Biochemist: The target is a bacterial class I SAM-dependent methyltransferase.

Target sequence: MTDMYKTYAQKIEDRKQVYETIADTFDVKRALYPGSHVDVAPSLVIPHVIYVDSFKGTIRFFKQIETVQELMDQRKEYDEPCTIEFFGQDYTQPLDIEPVDLIISQYAGFVGQVTKQYLKPGGILLCNDSHGDATLARFDETFELIGVMGSTNELIQTGLDDYFRLPKGKDVDVAEVKKTMKGPSYLKAVEHYVFQKKEGLNEAIYDSNS

Starting minibinder: MELLSKEQLVRKLIAYFKKKGDKEKLERAKKMLRTGNLDLNEMFDIIDGYSDPEADEIAARMLMAEEEERR

Folding the sequences together gives this model.
């Protein structure tokens, strides 16, 4: 199992920079990573990460979770102890967890839509649009697009509407995205989208007596 | 580490189980090749319980294949 981590070492180092930018910018202490596979890079920069995956190879990888924690403790960029939790299950099934500061979605389907209940108000969704996860978040009033990240791993917070423009000014067909699980071919491509969950003003209007 | 096709991965499992003398797992690996149902979950099912360096290398290659499929 230690050898499996070393095999992924270069990919983990490349991925760390994205998580480092997010964790530093938003002071992330707790994250949920549904559909994580074996991408444990978030634990280098975030003290408490909850990983969820049903793939048998991932479940085998996490059977030695103490070894994974020891490797992270040697390389982590924070002073807190490294805490790793793993749930070997489909992420659409209920999770008995405390709310998180960050949800990480990397090529794993409609993570934002399915798991947003676990995100604190004001918390961050980091996602891709390969399957349409960012598109669904863009048209979900509980989220606000606050940034994108390209190859430089810098958070870009201006001109954000440009990242959701289609050729010839066509409207985004959200129903088609849900049907196909494919993000539209937007004019400006970027790998990572950063959304913030709103502070719940509409929640108060609709749910004042519950 | 080189990305292998799922067919190449099954062939590595076949060679591995021949050396181990595990007839049940060998037949399950051969079935995947014969049917063309090259399922990474099944590959992990049959290598379960094996953790020597060769098994770990094959498992690592299977993890790489799954990551590429998700992208």
């Amino acid at each position: 199992m230690t050898d499996m981590y070393k095999t992924y070492a270069q990919k983990i180092e490349d991925r760390k920079q994205v998580y480092e930018t997010i964790a530093d910018t938003f002071d992330v202490k707790r994250a949920l990573y549904p559909g994580s596979h074996v991408d444990v890079a978030p634990s280098l920069v975030i003290p408490h990460v909850i990983y969820v995956d049903s793939f048998k190879g991932t479940i085998r990888f996490f059977k030695q979770i103490e070894t994974v924690q020891e490797l992270m403790d040697q390389r982590k960029e924070y002073d807190e102890p490294c805490t790793i939790e793993f749930f070997g299950q489909d992420y659409t099934q209920p999770l008995d967890i405390e709310p998180v500061d960050l949800i990480i979605s990397q090529y794993a389907g409609f993570v934002g839509q399915v798991t947003k209940q676990y995100l604190k108000p004001g918390g961050i969704l980091l996602c891709n649009d390969s399957h349409g996860d960012a598109t669904l978040a863009r048209f979900d009033e509980t989220f606000e697009l606050i940034g994108v990240m390209g190859s430089t791993n810098e958070l870009i917070q201006t001109g954000l509407d440009d990242y959701f423009r289609l050729p010839k000014g066509k409207d985004v067909d959200v129903a088609e995205v849900k049907k196909t699980m494919k993000g539209p071919s937007y004019l400006k491509a970027v790998e990572h989208y950063v959304f913030q969950k709103k502070e719940g003003l509409n929640e108060a209007i609709y749910d004042s007596n519950s | 580490m080189e990305l292998l096709s799922k067919e190449q991965l099954v062939r590595k499992l076949i060679a591995y189980f021949k050396k181990k003398g595990d007839k049940e797992k060998l037949e399950r690996a051969k079935k995947m090749l014969r049917t063309g149902n090259l399922d990474l979950n099944e590959m992990f099912d049959i290598i379960d319980g094996y953790s020597d360096p060769e098994a770990d290398e094959i498992a690592a290659r299977m993890l790489m294949a799954e990551e590429e499929e998700r992208r």

Structural biologist: Every structure and binding outcome here is computed, and none is measured.

Biochemist: Is L40Y, in the binder's third helix, likely to hurt the interaction?

Structural biologist: Yes, it likely hurts it badly. Tyrosine rests against target F55, as leucine does, while binder D45 stops packing against target K56. The larger, more polar ring may fit poorly here.

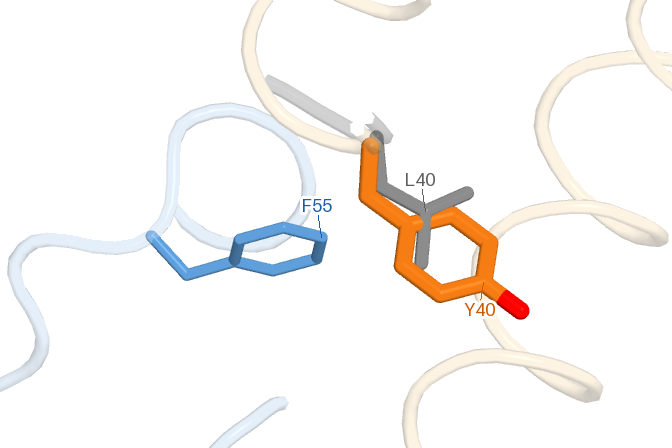
L40Y beside target F55, with the old side chain gray, the new one orange and target residues blue. The close-ups each come from a single predicted structure, whose polar contacts are dashed; the text goes by what most predictions agree on, which may be fewer bonds.

Biochemist: After E66D, in the fourth helix, does binding go down?

Structural biologist: Yes, it is predicted to go down. Aspartate keeps glutamate's contacts with target H37 and F55, and adds a hydrogen bond to H37. The contacts don't explain the loss, though the shorter side chain may reach less comfortably.

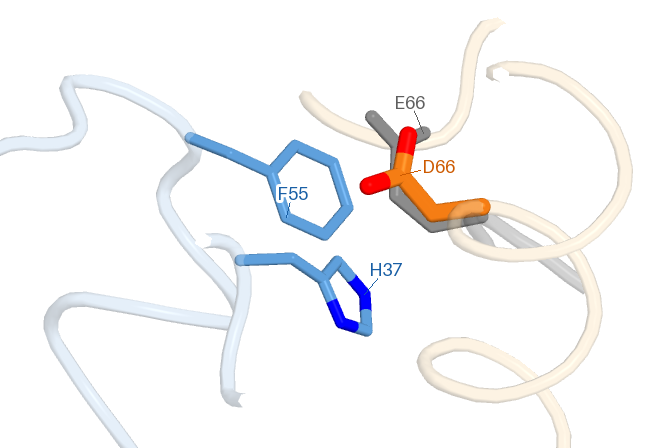
E66D with target H37 and F55.

Biochemist: What does L40F do to complex formation?

Structural biologist: Complex formation is predicted to be strongly disfavoured. Phenylalanine still meets target F55, and binder E66 trades packing for a hydrogen bond at target H37. Since this ring has no hydroxyl, the trouble with both aromatics is probably size or shape.

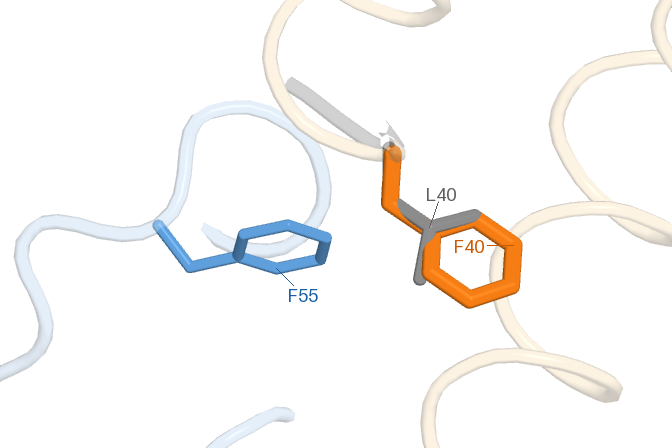
L40F beside target F55.

Biochemist: True or false: L63A changes binding very little.

Structural biologist: False; predicted binding deteriorates sharply. From the fourth helix, leucine nestles among target M4, Y8, H37, V38 and G57. Alanine retains only the backbone hydrogen bond to H37. The binder shifts, and its L40 and N41 come away from target F55, suggesting that L63 anchors the whole arrangement.

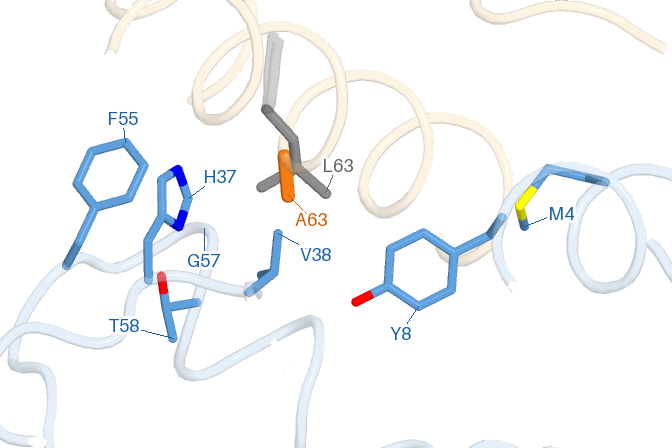
L63A amid target M4, Y8, H37, V38, F55, G57 and T58.

Biochemist: How does N41D, in the third helix, alter the interaction?

Structural biologist: The modelled interaction is diminished. Both residues lie against target F55 and K56 and hydrogen-bond to the K56 backbone, so the contacts offer no explanation. Perhaps a charge is harder to shield from water here than a neutral amide.

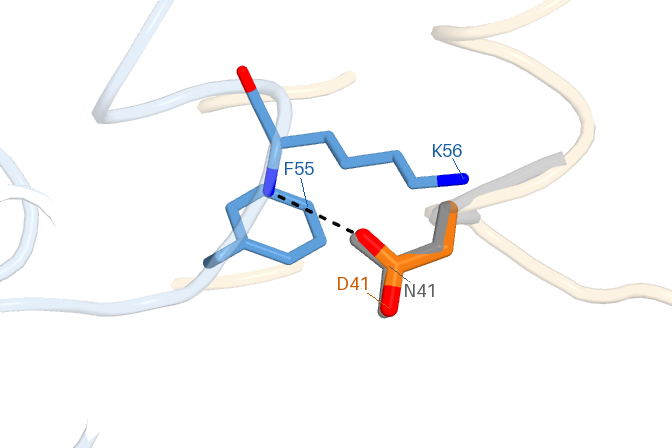
N41D with target F55 and K56.

Biochemist: With D56E, would the binder lose its grip?

Structural biologist: No, its predicted grip tightens. Either acid in this fourth-helix position forms a salt bridge with target R60, but glutamate's extra methylene may let the charges meet with less strain. This variant replaces the starting design as the incumbent.

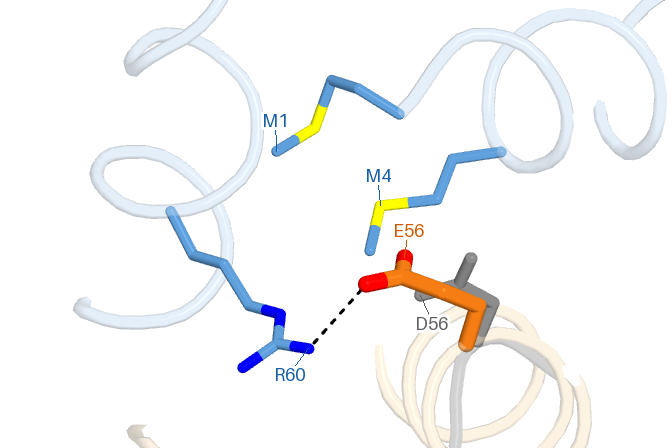
D56E with target M1, M4 and R60.

Biochemist: With E56 in place, is L40Y likely to do harm?

Structural biologist: Yes, it should do considerable harm. Tyrosine again takes leucine's place against target F55, which binder L63 now touches too. The better acid at position 56 doesn't appear to make the ring more welcome.

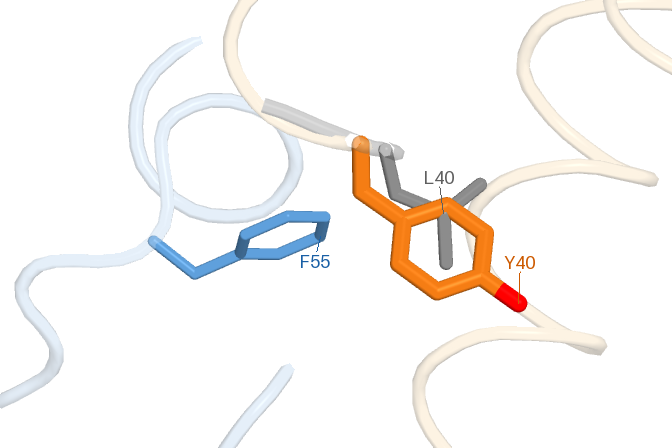
L40Y next to target F55.

Biochemist: Does binding drop after E56I?

Structural biologist: Yes, it drops steeply in the prediction. The salt bridge to target R60 disappears, and isoleucine finds no lasting partner. Binder R70 gains a backbone hydrogen bond with target H131, but that seems poor compensation for the lost charge pair.

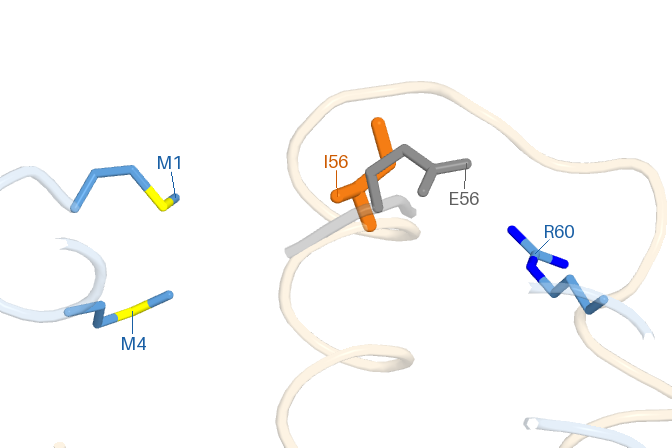
E56I with target M1, M4 and R60.

Biochemist: What is the outlook for the complex with L40I?

Structural biologist: Its formation is predicted to be heavily disfavoured. Isoleucine touches target F55 just as leucine does, so the contacts don't reveal why. The two are equal in size, which points to shape: isoleucine branches nearer the backbone and is generally less comfortable in a helix.

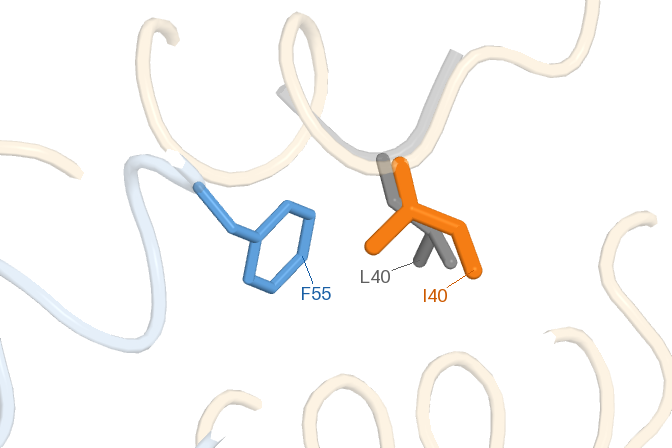
L40I beside target F55.

Biochemist: True or false: E67R makes little difference against the incumbent.

Structural biologist: False; computed binding deteriorates greatly. In the incumbent, this fourth-helix glutamate forms salt bridges with target K11 and R15. Arginine still leans on target H37, but forfeits those bridges and brings positive charge near R15. Attraction probably gives way to repulsion.

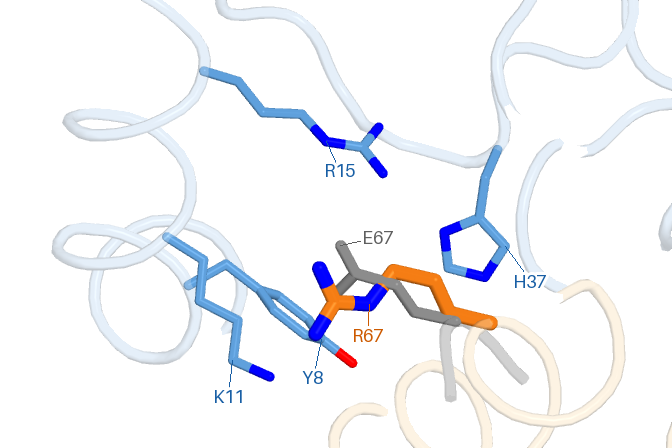
E67R with target Y8, K11, R15 and H37.

Biochemist: What effect does I47W, in the third helix, have on the interaction?

Structural biologist: It leaves the predicted interaction about the same. Isoleucine's backbone hydrogen bond with target R60 gives way to tryptophan packing against target M1 and R60, and binder D48 pairs with R60. However, binder F44 loses touch with target K56 and R60, and binder Y50 loses its hydrogen bond to R60. Gains and losses may cancel, and the incumbent stays.

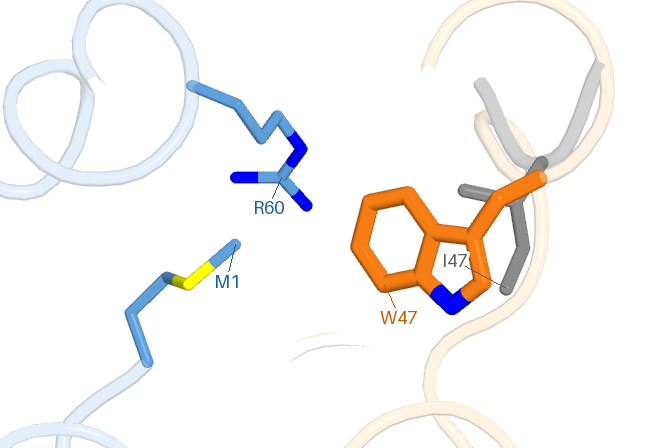
I47W with target M1 and R60.

Biochemist: Would A59E, in the fourth helix, loosen the binder's grip?

Structural biologist: Yes, its grip is expected to loosen. Alanine only grazes target M4 and R60. Glutamate forms a salt bridge with R60, as does binder D48, but binder E56 loses its own, and binder L63 comes off target V38. The new side chain seems to displace better contacts.

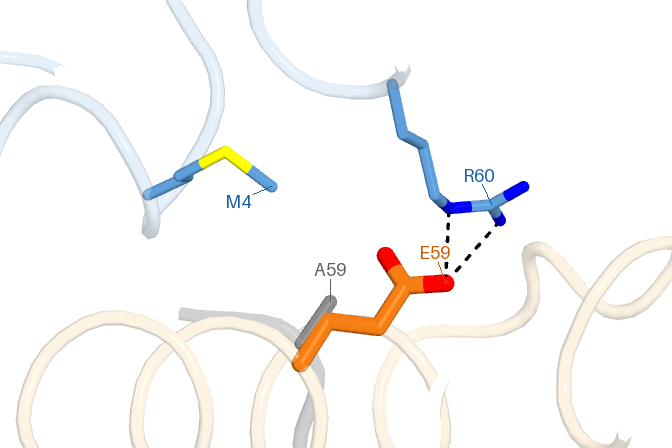
A59E with target M4 and R60.

Biochemist: Is L40F likely to hurt the incumbent that carries E56?

Structural biologist: Yes, it likely hurts it severely. As in the starting background, the ring replaces leucine against target F55, and binder E66 switches from packing to hydrogen bonding at target H37. An aromatic neighbour evidently doesn't guarantee room for another ring.

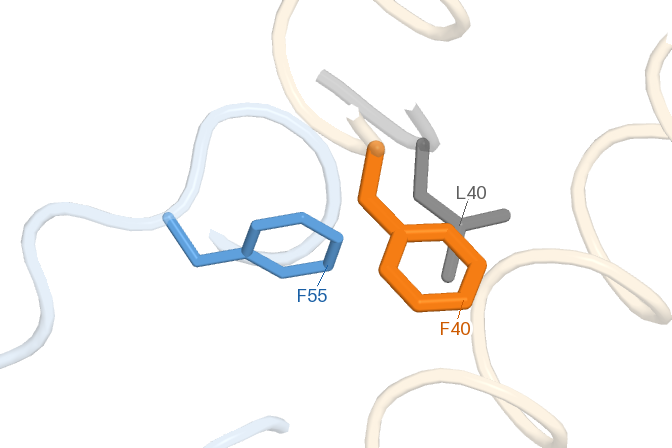
L40F next to target F55.

Biochemist: Does binding fall with A55V, in the binder's fourth helix?

Structural biologist: No, it is predicted to rise instead. Alanine has no lasting contact with the target, whereas valine brushes target R60. Binder I47 also exchanges its backbone hydrogen bond with R60 for packing against it. A little more nonpolar bulk may help seat the arginine's long side chain. The incumbent now carries A55V + D56E.

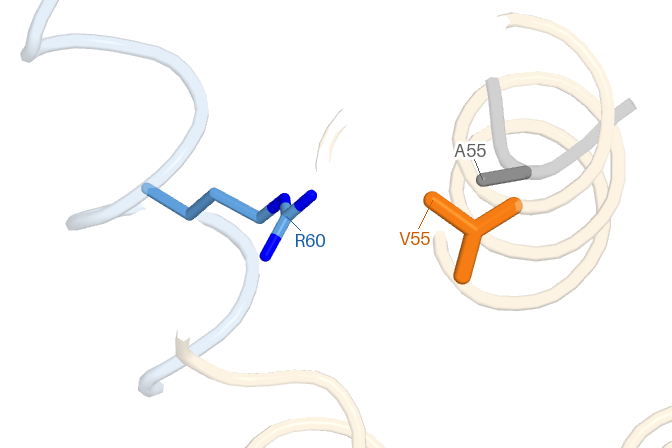
A55V beside target R60.

Biochemist: How does L40V affect complex formation on that background?

Structural biologist: Complex formation is predicted to be disfavoured. Valine still reaches target F55, while binder I47 regains its hydrogen bond with target R60 and binder D48 pairs with target K63. Those contacts don't account for the decline; valine may simply match the surface less well than leucine.

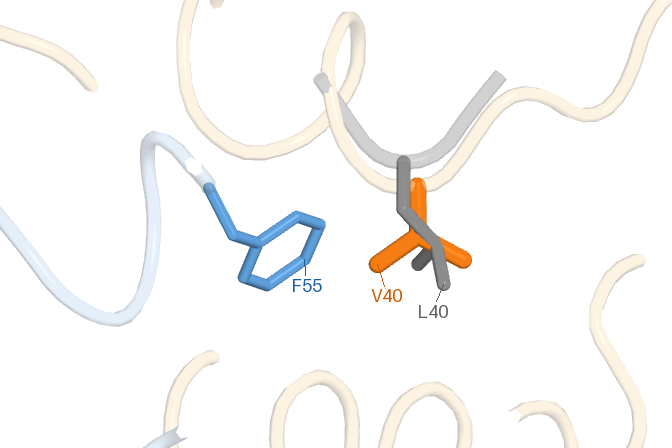
L40V beside target F55.

Biochemist: True or false: M64F, in the fourth helix, barely changes binding.

Structural biologist: True, according to the prediction. Methionine lies against target T7 and makes a backbone hydrogen bond with target Y8; phenylalanine rests on target K11 instead. One contact patch seems about as useful as the other, and the incumbent keeps methionine.

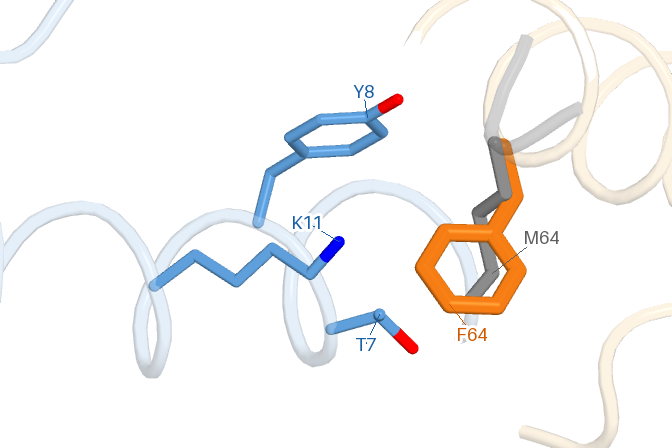
M64F with target T7, Y8 and K11.

Biochemist: How does the interaction respond to N41W?

Structural biologist: It is greatly diminished in the model. Tryptophan still touches target F55 and K56, but asparagine's hydrogen bond to the K56 backbone is gone, and binder L40 parts from F55. The bulky ring probably disrupts a close fit.

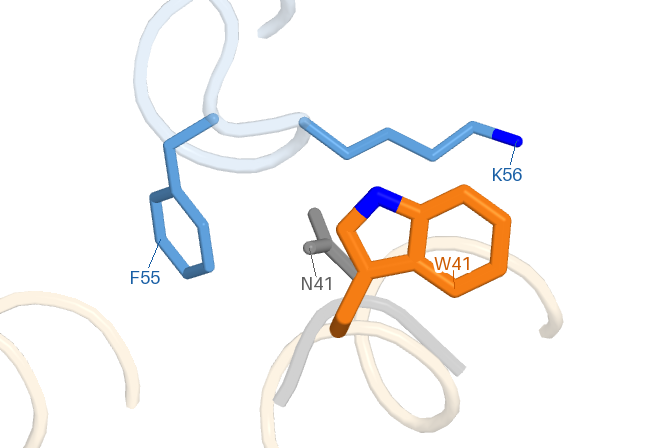
N41W with target F55 and K56.

Biochemist: Would the A59W variant lose its hold on the target?

Structural biologist: Yes, its predicted hold loosens dramatically. Where alanine just skims target R60, tryptophan presses against target M4, R60 and F61, and binder F44 loses contact with R60. With glutamate also faring worse than alanine, this position seems to have little room to spare.

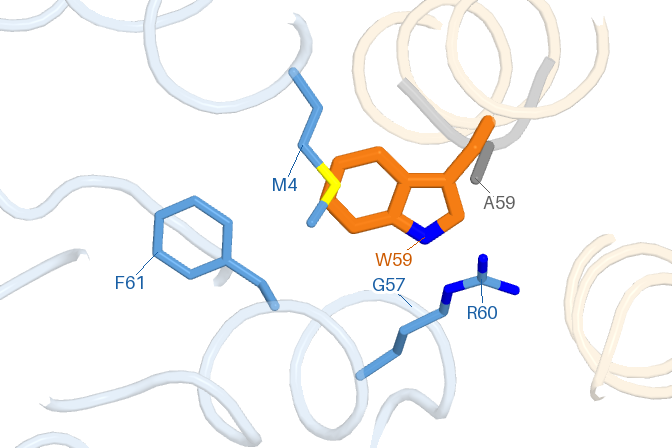
A59W with target M4, G57, R60 and F61.

Biochemist: Which design comes out best overall?

Structural biologist: The one carrying A55V + D56E. It is predicted to bind far better than the starting design, and its interface is modelled with confidence.

Final sequence: MELLSKEQLVRKLIAYFKKKGDKEKLERAKKMLRTGNLDLNEMFDIIDGYSDPEVEEIAARMLMAEEEERR

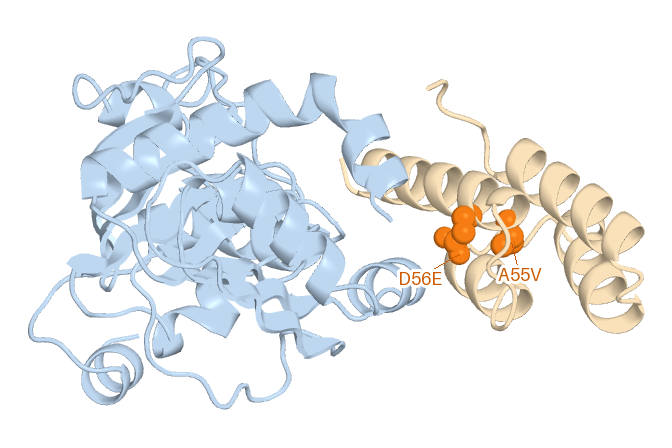
The whole final complex, with the target pale blue, the binder pale orange and the side chains that differ from the start as orange spheres.

Biochemist: What does this target want from a binder?

Structural biologist: The predictions favour a binder whose third and fourth helices fit closely against three neighbouring areas.

Around target F55 and K56, they favour leucine at binder position 40 over every aromatic or beta-branched replacement tried, and the small, neutral asparagine at 41. Binder F44 and D45 add packing and a salt bridge, though neither is varied.

Around target M4, H37 and V38, they favour leucine at binder position 63 as a hydrophobic anchor, with glutamate rather than aspartate at 66. Binder R70, also untested, pairs with target D53. Glutamate is preferred to arginine at binder position 67, near the target's positive K11 and R15, although its salt bridges don't persist in the final model.

At target R60, they favour an acid at binder position 56, preferably glutamate, with valine at 55 and the small alanine at 59. Binder positions 47 and 64 accept the aromatics tried, without clear gain.

The things to avoid are trimming L63 to alanine, removing the charge at 56, putting a positive charge at 67, and placing an acid or a large ring at 41 or 59. Extra contacts alone don't assure better predicted binding, particularly when they displace existing ones.